# A Nanobody Against a Limosilactobacillus DUF4440 Protein

The target is a DUF4440 domain-containing protein from Limosilactobacillus: MTRSDEEAVVEIYRAENRAMVERDQATLERILAETMTLTHMTGYVQPRQEWIAQIMDGKMKYYSSTEERVFDVVVEGYQASLVGQNRVKASVWGGGVSTWPLQMRVNLKRQAGRWQIVSQVASTY

The starting nanobody is: QLQLVESGGGLVQAGGSMRLSCAASRNIVLDIMGWHRQAPGKQRELVAKIMAVFTDYADSVKGRFTISRDNTKNTVYLQMNSLKVEDTAVYYCAIFEIKTGETYWGQGTQVTVSS

This is the structural model for those sequences.
Amino acid sequence: MTRSDEEAVVEIYRAENRAMVERDQATLERILAETMTLTHMTGYVQPRQEWIAQIMDGKMKYYSSTEERVFDVVVEGYQASLVGQNRVKASVWGGGVSTWPLQMRVNLKRQAGRWQIVSQVASTY
Amino acid sequence: QLQLVESGGGLVQAGGSMRLSCAASRNIVLDIMGWHRQAPGKQRELVAKIMAVFTDYADSVKGRFTISRDNTKNTVYLQMNSLKVEDTAVYYCAIFEIKTGETYWGQGTQVTVSS
């Protein structure tokens, strides 16, 4: 059974959230474009390589990510976007854990037969 | 290298108020800022955190403590009201620098709440 492009891009978002928690570098490198940037709620635009490195060395620790909503899923040819809302339990301080209502605006492109995230912008909800 | 200078600690009676300040040596707008505390024999715990417009508080201080910042002075504040003896601790300012993944800590300032 062939999945729709809408279902495929939502599964990429879900895979990212699992990979963040599981510290699954191979999955992150597969689903994130080499030029992907993550704009944090502070406004800092973080390159893919820096973000993955911080996940892998424990400077950004994600303990859980509970999906509450995925909406505004749009696919136009080889481009797509969605908005995801998850409650993310994380530690970005050397001992403090917080749960954040994290909203992500995610942009994707399809290249060589697969979807990848090319940018994402974090906010709260 | 980011340097943090804390001030405002001291002795206060229960029910009183106190304001802690943490001055940073550079612009910290793009970073995450917070206050932690450690009472004798206890683990260090998060008290308050601010990231952009989002704030988060430990349940034990919610409604009594307020974190804020003044970006023109590169300073983070903790306003502590309705203080309790249980709030007695060394309070630490912390800045998480997202670019480097490094956390910077102040030296700590003692807050002692007497009954």

The site comprises target loop residues M41, T42, K59 and W93 to V97, strand residues including Y44, V92, S98, W100, P101 and T124, and helical E50 and Q54. It offers aromatic surfaces alongside backbone groups capable of hydrogen bonding.

All structures and outcomes here are computed predictions, with nothing measured. Each variant is built on and compared with the best design so far, called the reference. Substitutions are always in the nanobody, which is numbered sequentially rather than by an antibody scheme.

## F to L at position 96

This substitution shrinks a CDR3 side chain whose contacts are unknown, because the starting design cannot be placed reliably. What it produces is weaker predicted binding. The variant also lacks a dependable pose, leaving the loss unexplained.

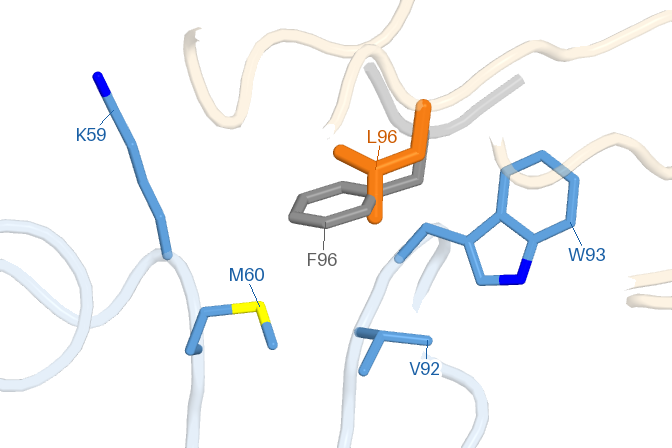
F to L at position 96 near target K59, M60, V92 and W93, with the old side chain gray, the new orange and the target blue. Each close-up shows one of several predicted models, with close polar atoms joined by dashes; the text follows the consensus of the predictions, so the two can differ.

## A to G at position 52

This substitution removes a CDR2 methyl group, again with no known partners. The model expects greatly improved binding, and the variant becomes the reference. A credible pose emerges, with binder G52 grazing target M41 and T42. Glycine may allow a closer approach or a backbone conformation that alanine resists.

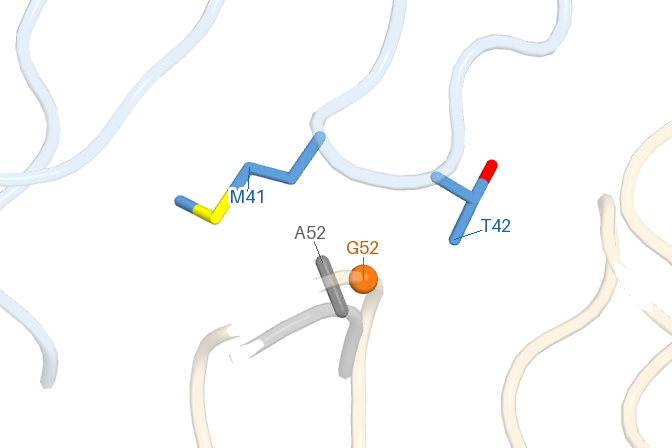
A to G at position 52 beside target M41 and T42.

## F to L at position 96, K to E at 99

Binder F96 rests against target W93, G94 and G95, and binder K99 against target Y44. With both replaced, the reference remains by far the better predicted binder. The pose becomes uncertain, perhaps through loss of the flat ring, reversal of the charge, or both.

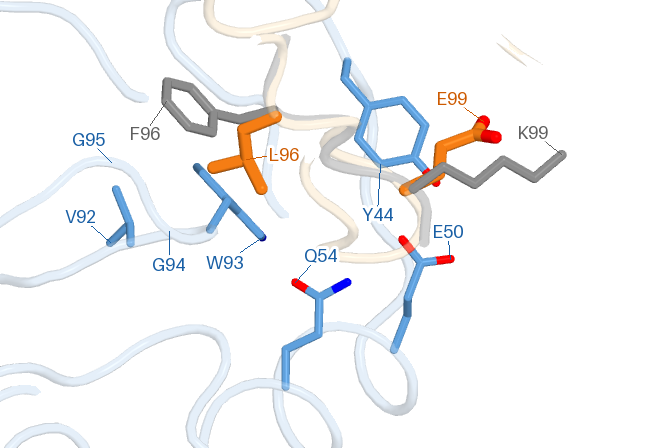
Binder L96 and E99 overlaid on the reference pose, near target Y44, W93, G94 and G95.

## G to L at position 52, G to D at 101

Binder G52 skims target M41 and T42, while binder G101 skims target Q54, K59 and W93. Giving both side chains produces much weaker predicted binding. No reliable pose remains, and crowding or backbone strain at either position could be responsible.

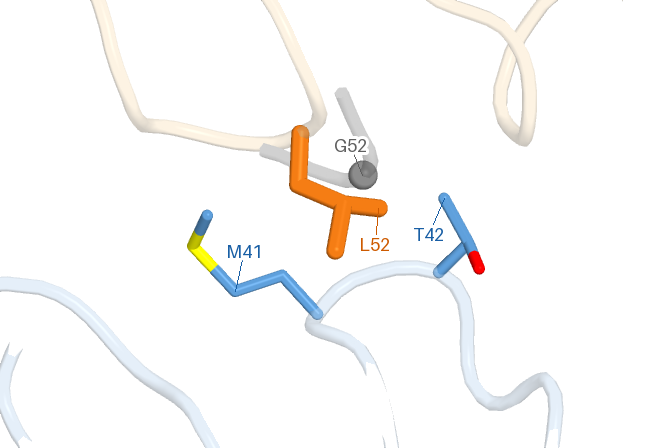
G to L at position 52 beside target M41 and T42.

## E to D at position 97, I to M at 98, G to M at 101

Binder I98 contacts target H40, T42, Y44 and W93, and its backbone hydrogen-bonds to target Q54. Binder E97 and G101 make only glancing contact. Given these substitutions, the model expects sharply diminished binding. It cannot place the variant reliably, and the three effects cannot be separated.

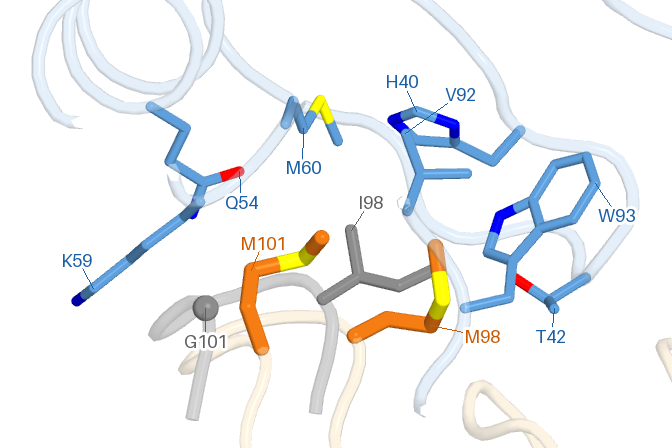
Methionine substitutions at 98 and 101 near target H40, T42, Q54, K59 and W93.

## M to I at position 51

Binder M51 lies against target W100. With isoleucine here, the reference stays the better predicted binder. The new residue meets target M41 and W93 instead, while binder F54 loses target P101 and binder T103 loses a hydrogen bond to the target W93 backbone. Flexible methionine may reach the target W100 ring more easily than branched isoleucine.

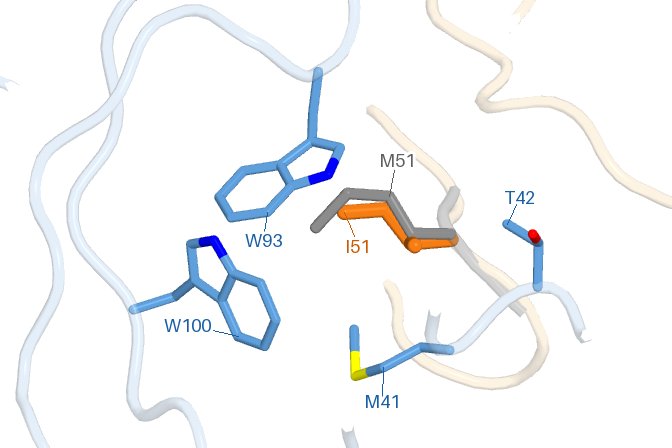
M to I at position 51 among target M41, T42, W93 and W100.

## L to F at position 30, D to F at 31, F to I at 54

Binder L30 contacts target G43 and Y44 and hydrogen-bonds through its backbone to target T42, which binder D31 brushes. Binder F54 covers target W100, P101 and T124. The substitutions produce far weaker modelled binding. Positions 30 and 31 keep their partners, while binder I54 trades target P101 for M41. These modest shifts do not explain so large a loss.

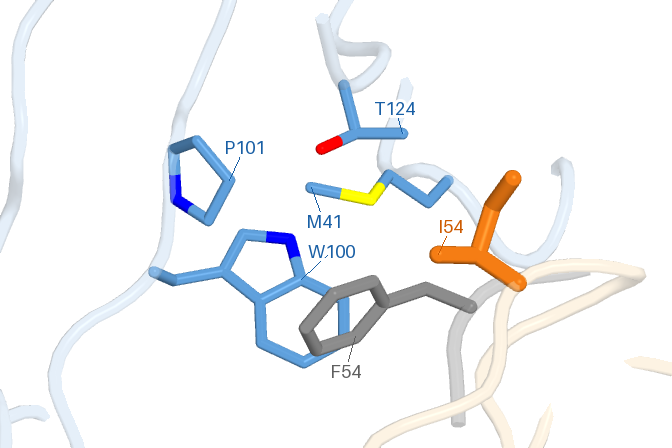
F to I at position 54 near target M41, W100, P101 and T124.

## V to P at position 29, I to S at 32, G to M at 101

Binder I32 leans on target W93, whereas binder V29 and G101 touch the site lightly. The model expects greatly diminished binding from this combination. The pose is unresolved: serine may forfeit hydrophobic contact, or the other substitutions may distort their loops.

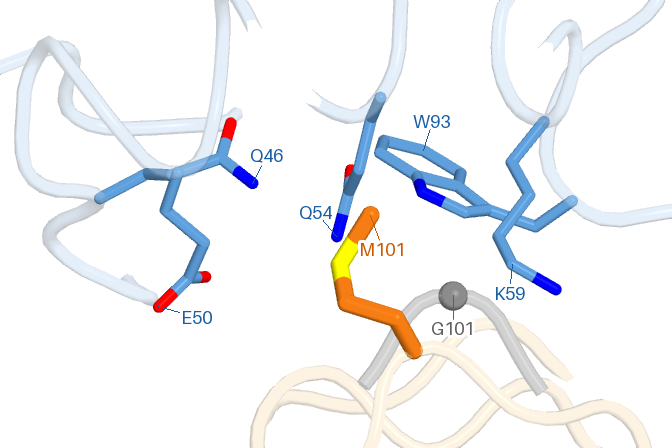
G to M at position 101 overlaid on the reference pose, near target Q54, K59 and W93.

## K to Y at position 99, G to Y at 101

Binder K99 meets target Y44, and binder G101 borders target Q54, K59 and W93. If both become tyrosine, the reference is predicted to bind much better than the variant. No trustworthy pose results, possibly because the added rings crowd CDR3.

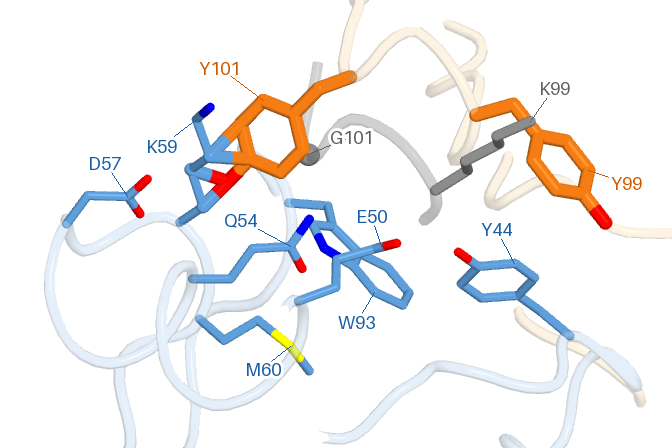
Tyrosine substitutions at 99 and 101 near target Y44, Q54, K59 and W93.

## G to A at position 52, K to R at 99, T to S at 100

Binder G52 grazes target M41 and T42, binder K99 contacts target Y44, and binder T100 brushes target Q54 and K59. Replacing them produces much weaker predicted binding. The backbones at 99 and 100 hydrogen-bond to target Q54 and K59, but binder T103 loses its bond to target W93. Binder A52, now against target M41, is the likeliest cause, given the earlier gain from glycine alone.

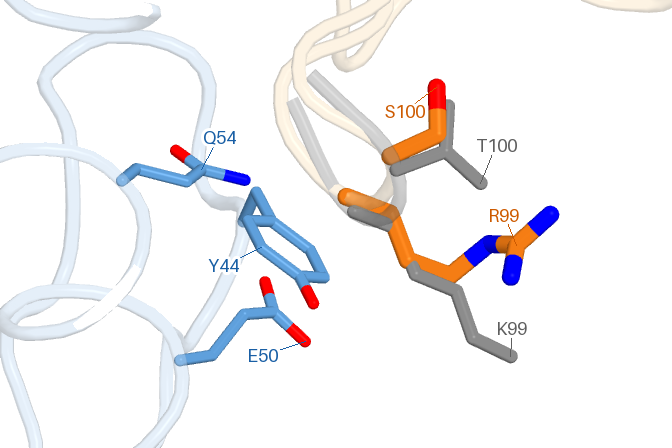
K to R at 99 and T to S at 100 near target Y44, E50 and Q54.

## V to T at position 29, I to A at 98

Binder V29 skims target T42, while binder I98 sits among target H40, T42, Y44 and W93. Given this pair, the model expects improved binding, and both substitutions enter the reference.

Binder T29 still makes only light contact. Binder A98 retains target Y44 and W93 and the backbone bond to Q54, and adds one to W93. Elsewhere, binder K49 bonds to the target G95 backbone and binder M51 gains target T42 and W93, although the binder T103 bond is lost. Alanine may let CDR3 settle closer, but neither substitution is tested alone.

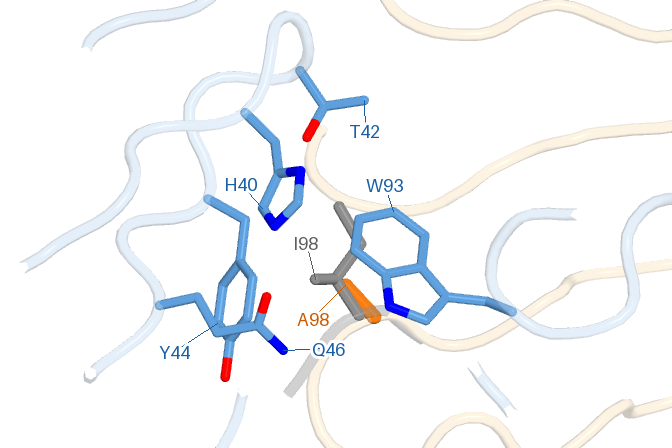
I to A at position 98 among target H40, T42, Y44 and W93.

## A to W at position 98, K to V at 99

Both original residues contact target Y44 and bond through their backbones to target Q54, and binder A98 also engages target W93. With these substitutions, the reference remains much the stronger predicted binder. Binder W98 reaches target H40, T42 and M60, but position 98 loses target W93, position 99 its Q54 bond, and binder K49 its bond to target G95. Added bulk may displace the hydrogen-bonding backbone.

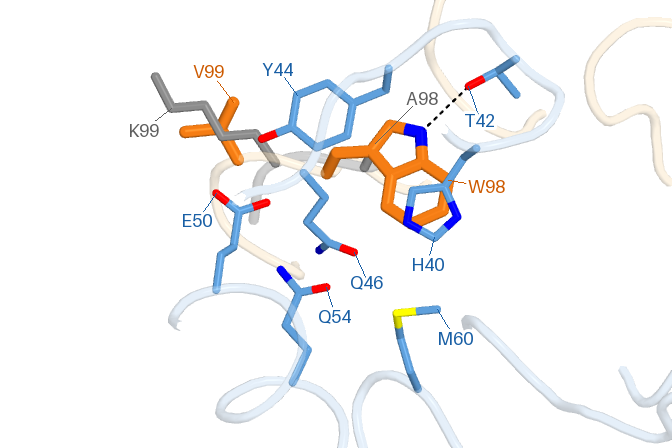
A to W at 98 and K to V at 99 near target H40, T42, Y44, Q54 and M60.

## D to A at position 31, F to L at 54

Binder D31 brushes target T42, and binder F54 now covers target S98, W100 and P101. What this pair produces is far weaker computed binding. Binder L54 contacts target M41, W100, P101 and T124, and binder A31 stays peripheral. Binder M51 loses target T42 and W93, and binder A98 its bond to target W93, suggesting a disturbance beyond the substituted positions.

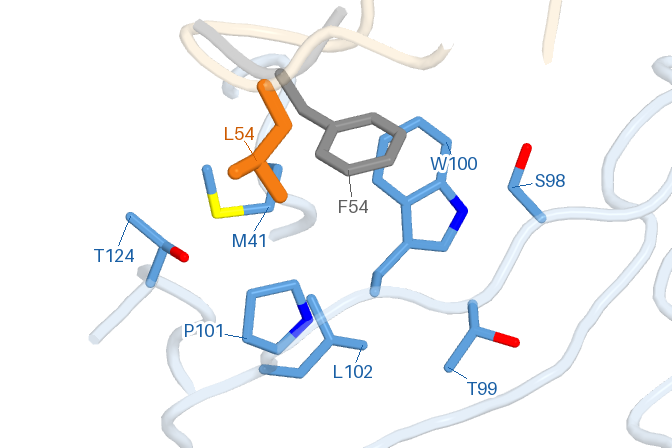
F to L at position 54 near target M41, S98, W100, P101 and T124.

## G to N at position 52

Binder G52 lies just within reach of target M41 and T42. Given asparagine, the model expects severely diminished binding. Binder N52 hydrogen-bonds to the target M41 backbone, but binder M51 loses target W93 and binder F54 loses target S98. The new bond apparently cannot repay the cost of accommodating a side chain.

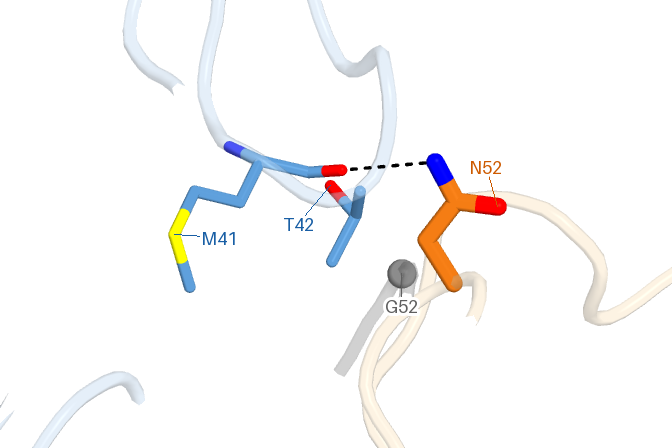
G to N at position 52 beside target M41 and T42.

## F to L at position 54, K to R at 99, T to S at 100

Binder F54 contacts target S98, W100 and P101, binder K99 engages target Y44 and Q54, and binder T100 grazes target Q54 and K59. With all three replaced, the reference is outperformed in predicted binding, and this variant succeeds it.

Binder L54 meets target M41, W100 and T124, while binder K49 and D56 also close on target W100. The backbones of binder R99 and S100 bond to target Q54 and K59, respectively. All three substitutions appear in earlier, poorer variants, suggesting that their companions there, alanine at 31 or 52, were costly, although the backgrounds also differ.

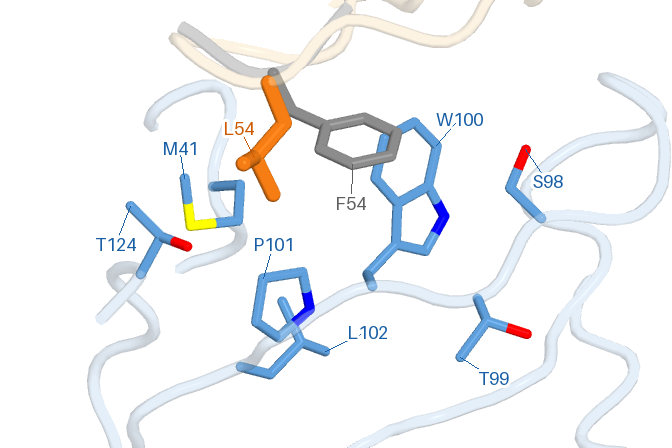
F to L at position 54 near target M41, S98, W100, P101 and T124.

## L to V at position 54, F to R at 96, G to L at 101

Binder L54 contacts target M41, W100 and T124, binder F96 lies along target W93 to G95, and binder G101 makes light contact. These substitutions produce much weaker predicted binding. The pose becomes unreliable, plausibly through lost hydrophobic packing or crowding in CDR3.

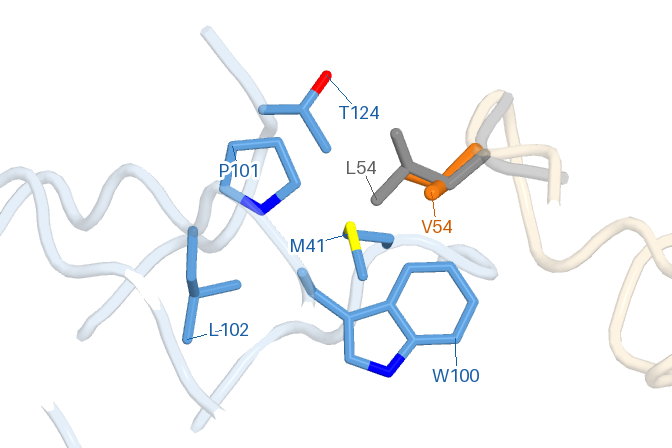
L to V at position 54 near target M41, W100 and T124.

## D to N at position 56

Binder D56 hydrogen-bonds to target S98 and rests against target S98 and W100. Given the neutral amide, the model expects greatly diminished binding. Binder N56 keeps the bond and the target W100 contact, losing only packing against S98. Charge may matter, but the contacts alone do not account for the drop.

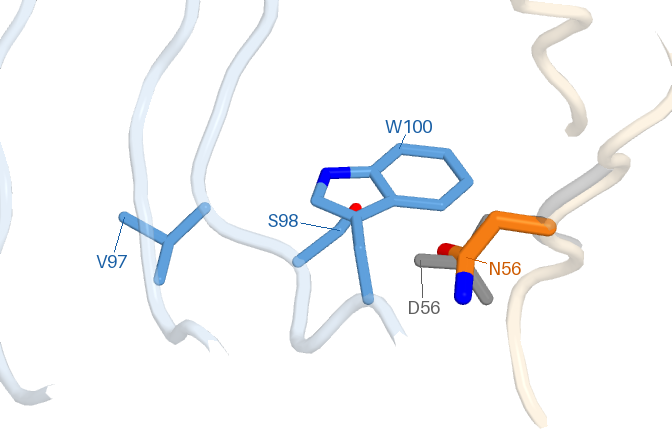
D to N at position 56 beside target V97, S98 and W100.

## L to I at position 30, E to L at 97

Binder L30 engages target T42, G43 and Y44, while binder E97 grazes target W93. If both are replaced, the reference remains the better predicted binder. Binder I30 keeps its backbone bond but loses target G43, and binder L97 adds no packing. Isoleucine's branching may fit less well, though its effect is not isolated.

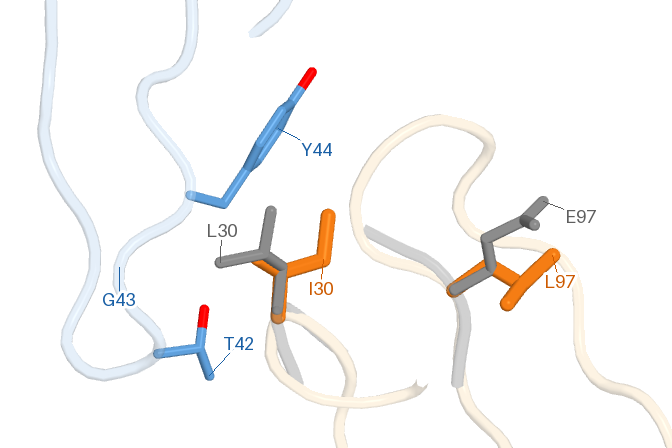
L to I at 30 and E to L at 97, with target T42, G43 and Y44.

## The final design and the target's preferences

The best design carries V to T at position 29, A to G at 52, F to L at 54, I to A at 98, K to R at 99 and T to S at 100. It has a confidently modelled interface and far better predicted binding than the start.

Its sequence is: QLQLVESGGGLVQAGGSMRLSCAASRNITLDIMGWHRQAPGKQRELVAKIMGVLTDYADSVKGRFTISRDNTKNTVYLQMNSLKVEDTAVYYCAIFEARSGETYWGQGTQVTVSS

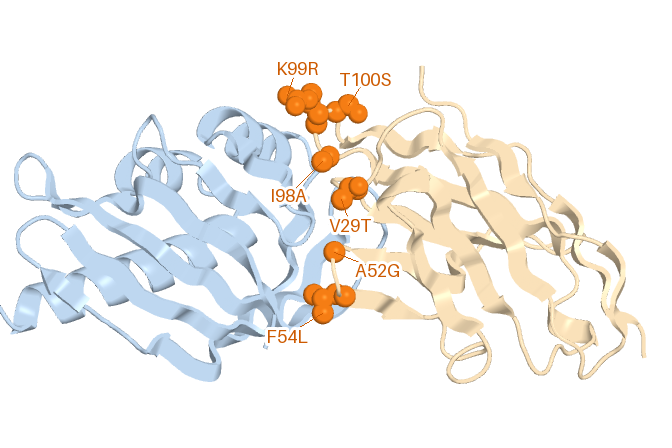
The final complex, with the target pale blue, the binder pale orange and side chains that differ from the start as orange spheres.

The predictions favor hydrophobic cover for the target's aromatic residues: binder I32, F96 and A98 around target W93, binder M51 and L54 on target W100, and binder L30 on target Y44. Polar recognition comes from the side chains of binder K49 and D56, which bond to target S98, with the lysine also reaching the target G95 and G96 backbone. The binder backbone at 30, 98, 99 and 100 supplies further hydrogen bonds.

The predictions also favor glycine at 52, aspartate over asparagine at 56 and, in the combinations tried, a small residue at 98. They disfavor isoleucine at 51 and loss of the ring at 96. Replacing binder D31 or G101 always accompanies a large predicted loss, though neither is tested alone. Added bulk is best avoided where it could push the binder backbone away from its partners.